Editing a helical minibinder against mannose-6-phosphate isomerase

The target, a mannose-6-phosphate isomerase from Pseudomonadota (possibly one domain of it), has this sequence: MIQPSQPDNPRTQRPWGWYETVSEAPGFKIKRIGVHPGQQISLQKHRHRAEHWVVVQGVAHVTLDEQVFDLTVGQACDIALGQVHRLANQTPDAVEIVEVQFGDELREDDIIRLSDDYGRL

The starting binder, a 64-residue design with three helices, has this sequence: DSIYRRQYAIIRRYLRRQARRIARYLPARNRPSFRRFVRRFIRSLRNFSPRQMEYYYRAVRASQ

Predicted starting complex, target first:
């Protein structure tokens, strides 16, 4: 079997779903994030970025510090620098958000995981 | 102080410009909440140390 050369893949796959960088420049990054039914990203915080989440598909189950709430299509929330957060999908349907990041250092390794279903602490 | 304030003003102008570009990736009905986020983030930059501010300024300047 011939394995084709790998083109640029717009999506990075993860156990909980996927993410895709839509645009970036110094000081900002825009991603799409999809979460599979019953899955969630790690409970996490970032030292160098704030985030704005807009739900574009499904119902997002959101943790912000001690608060837990749902967001539906067209609703949004903000995540301040250092704020603990998690995106979860507690529905049988796909969840997708657009995430806008602003910060002075937008490296993918700027992540402090506090809890992770997949052992990535 | 005056260097810090100048760097802040330059970053603020840059982020406002980028916010207009970013808005095209969002549904139009979400633009008010996005603008509030941008204003809050820009305000929060006042809490940056001089070293953090200069680092951000250098990144912004390199893109121009």
């Amino acid at each position: 079997m011939i394995q084709p050369s790998q083109p640029d893949n717009p999506r990075t796959q993860r156990p909980w779903g996927w993410y895709e960088t839509v645009s970036e420049a110094p000081g900002f990054k825009i991603k799409r994030i999809g979460v599979h039914p019953g899955q969630q990203i790690s409970l996490q915080k970032h030292r160098h970025r704030a985030e704005h989440w807009v739900v574009v598909q499904g119902v997002a189950h959101v943790t912000l510090d001690e608060q837990v709430f749902d967001l539906t299509v067209g609703q949004a929330c903000d995540i301040a620098l250092g704020q603990v957060h998690r995106l979860a999908n507690q529905t049988p349907d796909a969840v997708e958000i657009v995430e806008v990041q602003f910060g002075d250092e937008l490296r993918e390794d700027d992540i402090i995981r506090l809890s992770d279903d997949y052992g990535r602490l | 102080d005056s260097i810090y304030r100048r760097q802040y003003a330059i970053i603020r102008r840059y982020l406002r410009r980028q916010a207009r570009r970013i808005a095209r990736y969002l549904p139009a009905r979400n633009r008010p909440s996005f603008r509030r986020f941008v204003r809050r983030f820009i305000r929060s930059l006042r809490n940056f140390s001089p070293r953090q501010m200069e680092y951000y300024y250098r990144a912004v300047r390199a893109s121009q």

The site is a face of the target's β-strands and the loops around it. Target F28, I30, V54, V98, V100 and F102 supply hydrophobic surface, with A50, E51, H52 and D78 alongside. At the borders are the loops carrying P26 and G27, V73, and G103 to E105.

The binder starts with helix 1 lying across target P26, F28, I30 and F102. Helix 2 covers the neighboring strands with binder F34, F37 and F41, and its R40 forms a salt bridge with target D78. Helix 3 meets the loops around target G27 and D104.

All structures and binding effects here are model predictions, and experiments might show something different. Each candidate is made from the best design so far and compared with it. Edits always name binder residues.

1. With R21Y and F37N together, predicted affinity decreases. Binder R21, on helix 1, only grazes target S23 and F28, whereas F37, on helix 2, lies against target A50, E51, H52, D78 and F102. The candidate has no reliable modelled pose, so its new contacts are unknown. A small polar asparagine probably cannot cover what the phenyl ring does, though the tyrosine may share the blame. Neither edit is kept.

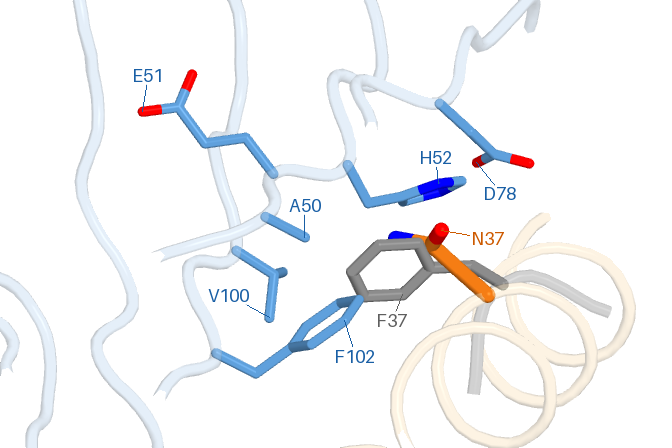
F37N is shown near target A50, H52, D78 and F102, with the old side chain in gray, the new one in orange and target residues in blue. Each close-up shows one of several predicted models, with close polar atoms joined by dashes; the discussion ignores those that don't recur across predictions.

2. Y25L leaves predicted affinity about the same. The tyrosine, at the end of helix 1, rests on target V22, S23 and I30. Leucine touches target I2 instead, and binder L26 loses its contact with target V98. This looks like an even trade, suggesting that the position does not need an aromatic ring. The starting design remains the best design so far.

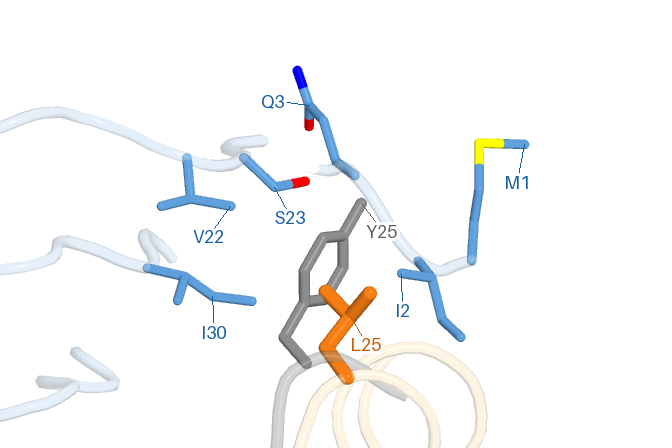
Y25L is shown with target I2, V22, S23 and I30.

3. F41T is predicted to diminish binding. Binder F41, a turn along helix 2 from F37, sits against target A50, F102 and G103. Threonine is much shorter and may leave that surface uncovered, although the model cannot place this candidate with confidence. The edit is dropped.

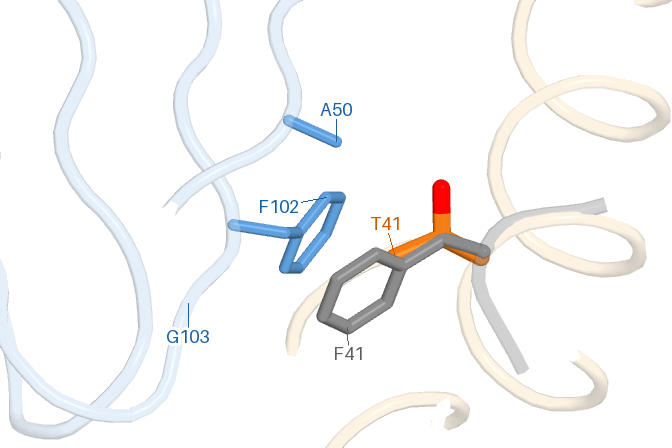
F41T is shown beside target A50, F102 and G103.

4. Predicted affinity decreases with F41I. Isoleucine offers a hydrophobic replacement for the ring that meets target A50, F102 and G103, yet no dependable pose emerges. Hydrophobicity alone does not seem to be enough here, and the phenylalanine stays.

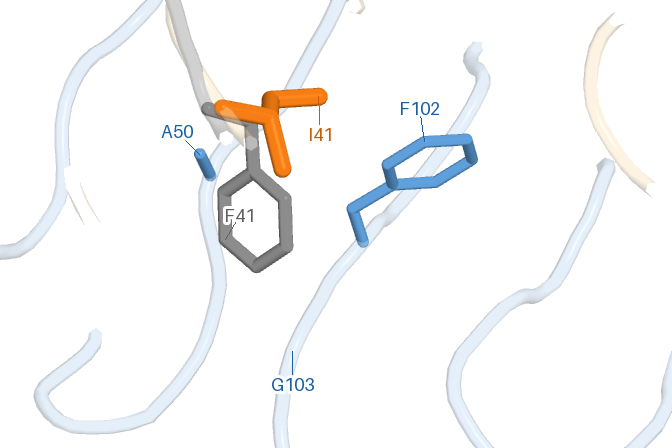
F41I, laid onto the earlier design's pose, is shown with target A50, F102 and G103.

5. F41V also is predicted to diminish binding, and is set aside. Its placement on the target is uncertain. Like threonine and isoleucine, valine branches at the β-carbon, which crowds a helical backbone and offers little reach toward target F102. Either feature could contribute to all three results.

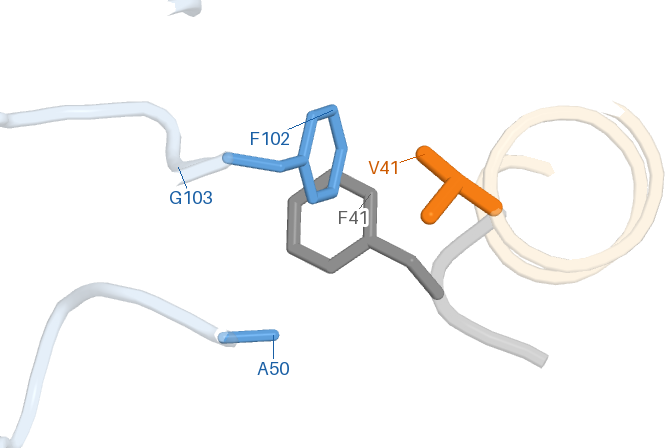
F41V is shown next to target A50, F102 and G103.

6. Pairing Y56H with A59F on helix 3 decreases predicted affinity. Binder Y56 hydrogen-bonds to the backbone of target G27 and G103 and lies against both residues and D104, while A59 just brushes target P26. Histidine may be too short to fill the tyrosine's place, or phenylalanine too bulky for the alanine's. The modelled complex is too uncertain to tell, and both edits are discarded.

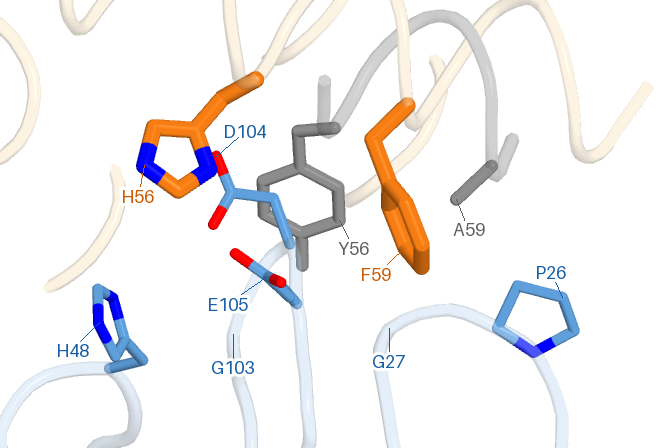
Y56H and A59F are shown with target P26, G27, G103, D104 and E105.

7. Y25E is predicted to diminish binding. It replaces the ring over target V22, S23 and I30 with a carboxylate, and the binder no longer has a well-defined position. Since leucine is tolerated here, the likely problem is putting a negative charge against a largely nonpolar surface. The edit is not kept.

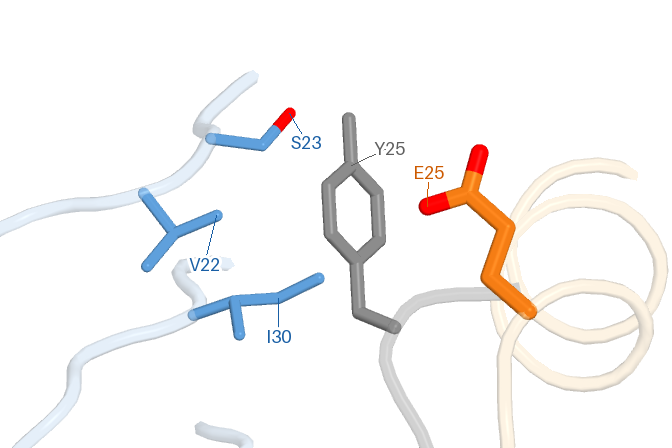
Y25E, laid onto the earlier design's pose, is shown with target V22, S23 and I30.

8. Combining R29K and F41L, both on helix 2, decreases predicted affinity. Binder R29 donates a hydrogen bond to the backbone of target V73, which the shorter lysine might miss. Leucine removes the ring beside target A50 and F102, this time without introducing a β-branch. With two edits and no trustworthy pose, the cause stays open, and neither is carried forward.

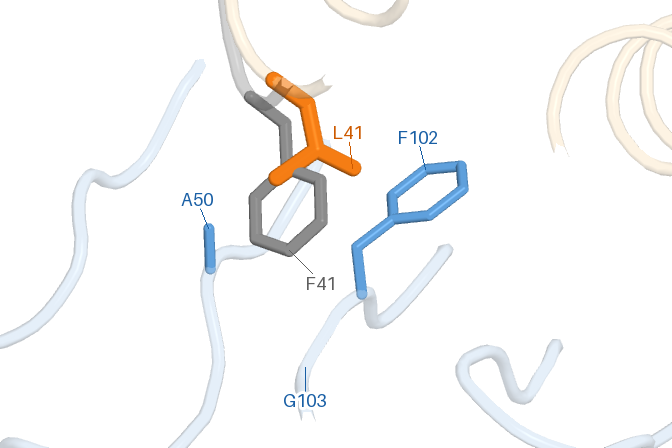
F41L is shown with target A50, F102 and G103.

9. V38M with F41L is predicted to diminish binding. Binder V38 and F41 both touch target F102, so the pair reshapes the packing around that ring, but the new arrangement cannot be modelled reliably. Leucine is common to this candidate and the previous one, which makes it a suspect, though it is never tested alone. The starting design stands.

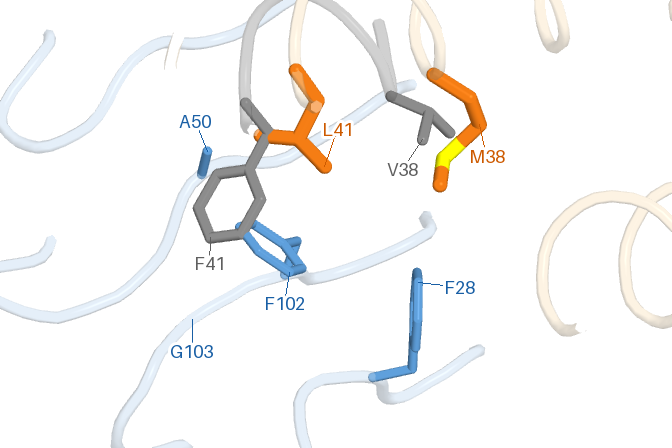
V38M and F41L are shown with target F28, A50, F102 and G103.

10. With A59K, predicted affinity increases greatly. The alanine on helix 3 hardly reaches target P26. Lysine extends to a different loop, lying against target D104 and forming a salt bridge with E105, while binder F48 loses its contact with D104. A long, positively charged side chain suits these adjacent acidic residues, and the new charge pairing probably explains the gain. This becomes the best design so far.

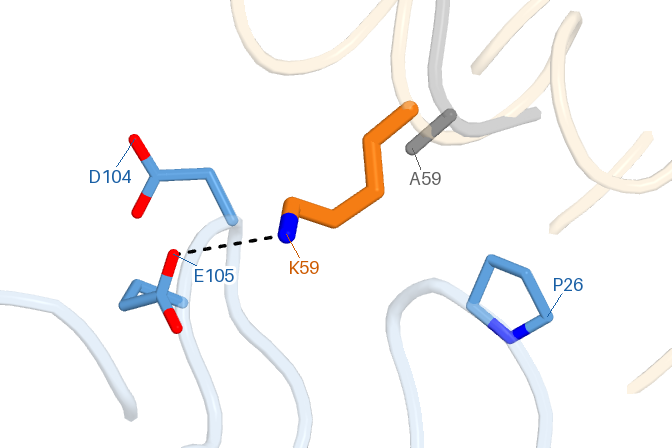
A59K is shown with target P26, D104 and E105.

11. F34V and F37L together are predicted to diminish binding sharply. Binder F34 covers target H52 and V100, and F37 spans the patch from target A50 to D78 and F102. Both replacements are hydrophobic but smaller, and the model finds no convincing pose. Shrinking two neighboring rings probably leaves helix 2 fitting the strands poorly, though their separate shares are unknown. Both phenylalanines stay.

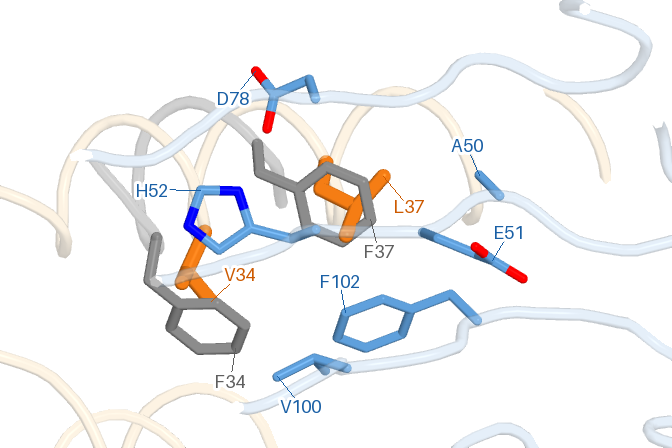
F34V and F37L are shown with target A50, H52, D78, V100 and F102.

12. L15R brings a large decrease in predicted affinity. The leucine, on helix 1, makes a nonpolar contact with target F102, and with arginine the binding arrangement becomes uncertain. Acidic target D104 is nearby, but the result suggests that a long, charged side chain is hard to accommodate against this hydrophobic surface. The edit is rejected.

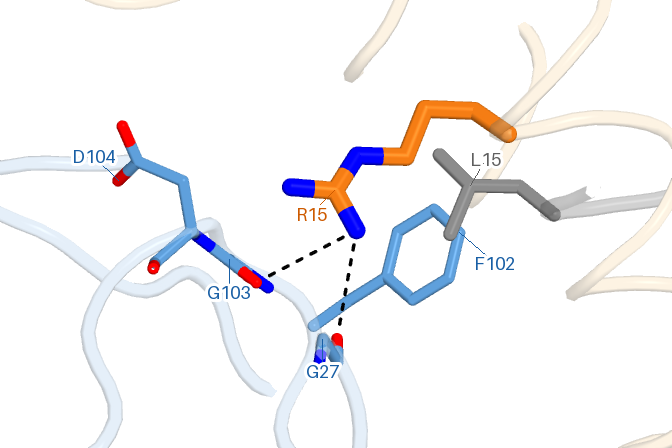
L15R is shown near target G27, F102, G103 and D104.

13. The pair I22H and Y56Q is predicted to diminish binding greatly. Binder I22, on helix 1, nestles among target F28, I30, V100 and F102, an unpromising place for a polar imidazole. Glutamine meanwhile removes the ring lying along target G27, G103 and D104. Either could be costly, and there is no secure pose to help separate them. Neither is retained.

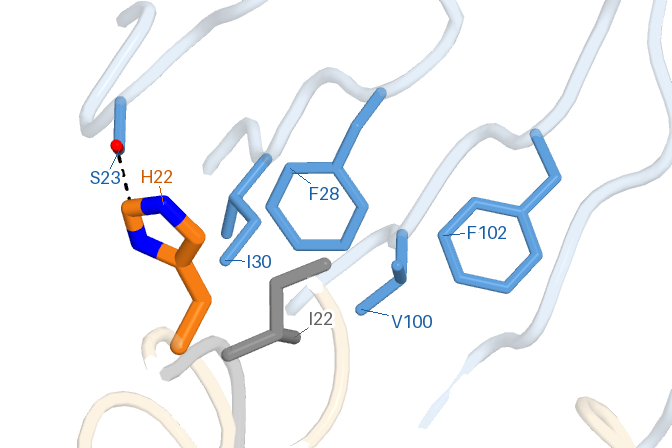
I22H is shown among target F28, I30, V100 and F102.

14. Predicted affinity decreases steeply with L26I and F37G. Binder L26, in the loop after helix 1, touches target V98 in the starting design, and isoleucine mainly alters its shape. Glycine is the more drastic change, removing the whole side chain over target A50, H52 and F102 and tending to destabilize a helix. It is the likelier cause, but it is not isolated and the new contacts are unresolved. Both edits are dropped.

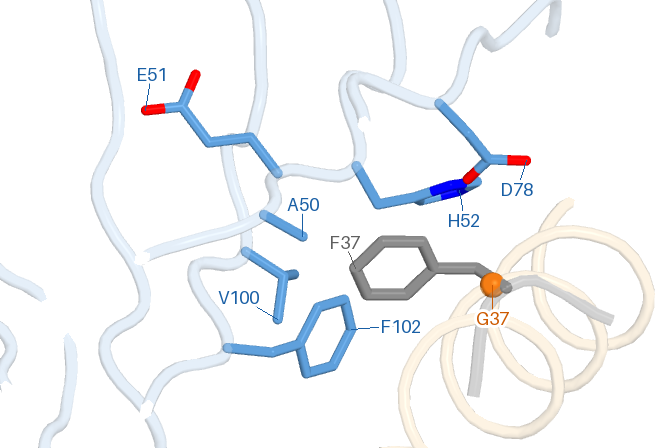
F37G is shown with target A50, E51, H52, D78 and F102.

15. L15V with Q52R is predicted to boost binding. Valine keeps the leucine's contact with target F102. On helix 3, glutamine only skims target D104, whereas arginine lies against it, forms a salt bridge with it and hydrogen-bonds to the backbone of target R47. The surroundings shift too: binder Q18 and F34 gain contact with target F102, and binder F48 returns to D104. Binder V38 leaves F102, and Y56 loses its packing on target G27 and its hydrogen bond to G103. A second positive charge at the acidic loop is a plausible explanation, but the valine may contribute. Both edits join A59K in the best design so far.

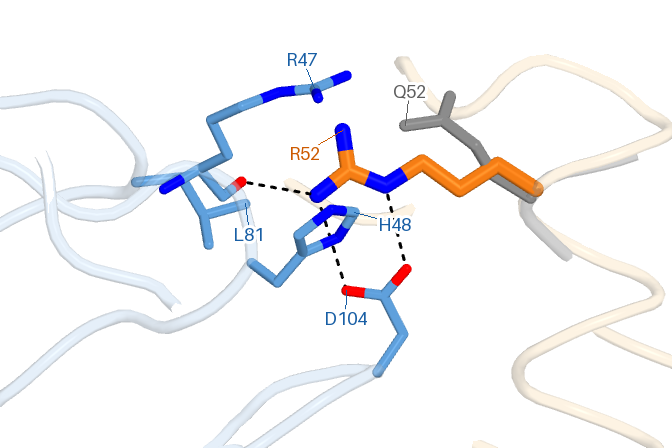
Q52R is shown with target R47, H48, L81 and D104.

16. With F41Q, predicted affinity increases. Glutamine keeps the contact with target F102 and gives up those with A50 and G103. Elsewhere, binder V15 gains contact with target F28, binder R21 hydrogen-bonds to target S23 and binder P27 meets target V56, while binder Q18, I22 and F34 come away from F102. These contacts do not clearly explain the gain. Glutamine is flexible and unbranched near the backbone, so it may fit where threonine, isoleucine, valine and leucine seem not to. Those were tried before A59K, L15V and Q52R, however, so the changed background could matter as much. F41Q is carried forward.

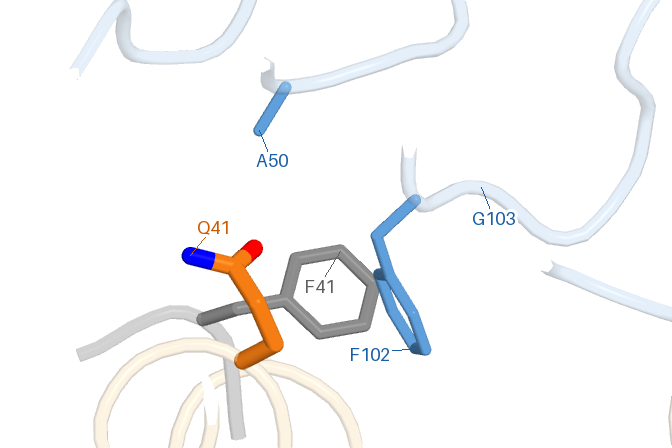
F41Q is shown beside target A50, F102 and G103.

17. A28F and F37R, both on helix 2, are predicted to diminish binding severely. Binder A28 has no consistent contact with the target. Arginine at 37 could in principle pair with target E51 or D78, but it replaces the ring spread over A50, H52 and F102, and no credible pose results. Every candidate that replaces F37 loses predicted affinity, suggesting that the ring matters, although each also carries a second edit. This pair is discarded.

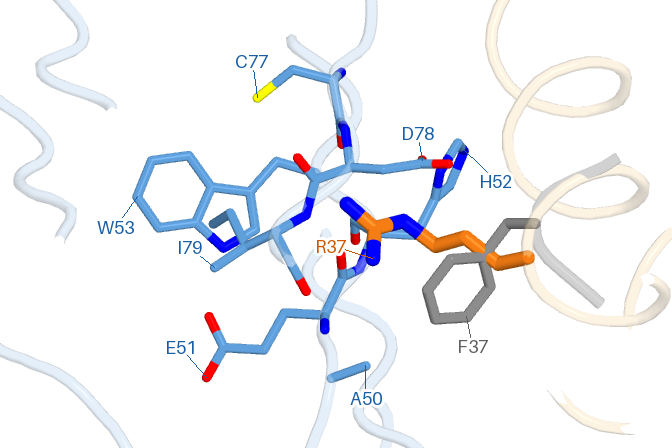
F37R, laid onto the earlier design's pose, is shown with target A50, E51, H52 and D78.

18. Y25L together with Y56F increases predicted affinity. Binder Y25, which by now rests on target Q3, V22 and S23, becomes a leucine making only glancing contact with target M1, I2 and S23. Binder P27 also leaves target V56. At binder position 56, phenylalanine keeps the tyrosine's contacts with target G27, F102 and D104. The tyrosine no longer hydrogen-bonds to the target at this stage, so removing its hydroxyl may spare the cost of burying an unpaired polar group. Y25L alone makes little difference in candidate 2, but that is a different background, so Y56F cannot take sole credit. Both edits enter the best design so far.

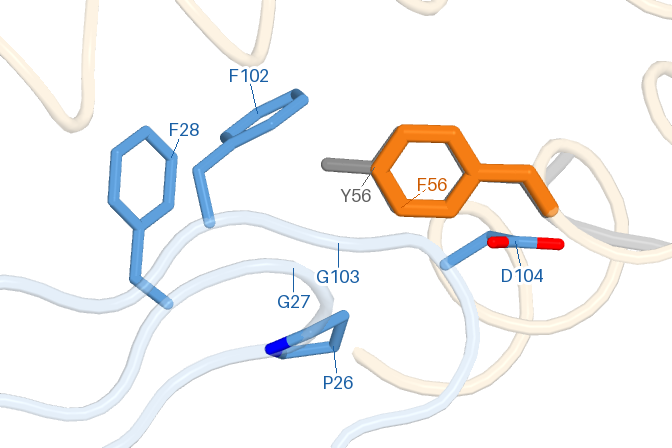
Y56F is shown with target G27, F28, F102, G103 and D104.

19. Predicted affinity is essentially unchanged by S63P. The serine, at the end of helix 3, touches target P26, while proline makes no lasting contact. Binder Y55 and K59 gain packing against target D104, and K59 loses its hydrogen bond to that residue's backbone. The changes may offset one another, and a proline so near the terminus probably disturbs little of the helix. The edit is not adopted.

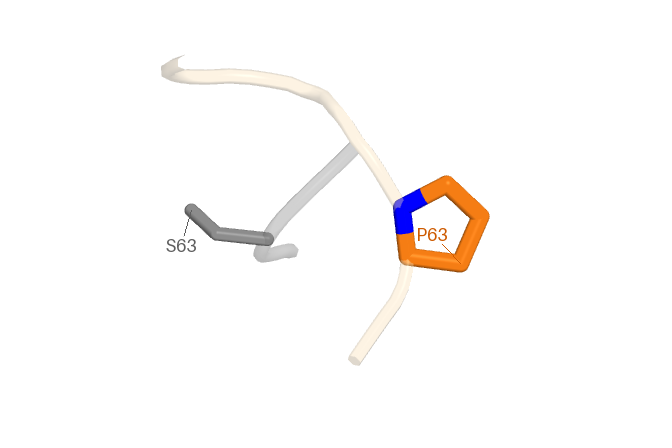
S63P is shown with the old binder laid onto the new pose, and no target residue is close enough to be drawn.

The overall best design is candidate 18, which carries L15V, Y25L, F41Q, Q52R, Y56F and A59K. Its interface is modelled with confidence, and its predicted affinity is far higher than that of the starting design.

Its sequence is: DSIYRRQYAIIRRYVRRQARRIARLLPARNRPSFRRFVRRQIRSLRNFSPRRMEYFYRKVRASQ

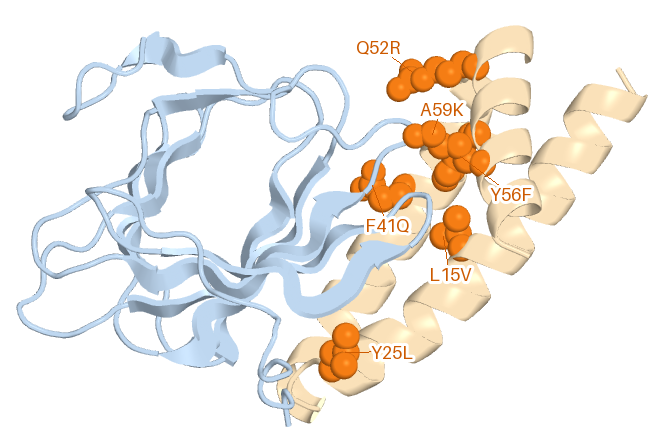
The whole final complex is shown with the target in pale blue, the binder in pale orange and the side chains that differ from the start as orange spheres.

The predictions favor a binder that covers this target's strands with well-fitted hydrophobic side chains and brings positive charge to its acidic loop. On helix 1, V15 and I22 cover target F28, F102 and I30, with L26 reaching V98 from the following loop. On helix 2, F34 lies on target H52 and V100, and F37 spans A50, H52 and F102. On helix 3, F56 keeps a ring against target G27, F102 and D104. The clearest single gain comes from lysine at 59, paired with target E105, and arginine at 52 adds a salt bridge to D104.

Polar contacts complete the modelled interface: binder Y14 bonds to the backbone of target P26, R21 to S23, N30 to the backbone of G74, R40 to D78 and Y55 to E105. None is tested in isolation. Position 25 accepts tyrosine or leucine, and 63 accepts serine or proline. Position 41 favors glutamine in the later background, while threonine, isoleucine and valine do poorly in the starting one.

The predictions argue against arginine at 15 and glutamate at 25. Less directly, because the evidence comes from paired edits, they also discourage shrinking F34, replacing F37, putting a polar residue at 22, or using histidine or glutamine at 56. Added positive charge is favored where it can reach target D104 and E105 while leaving the hydrophobic packing intact.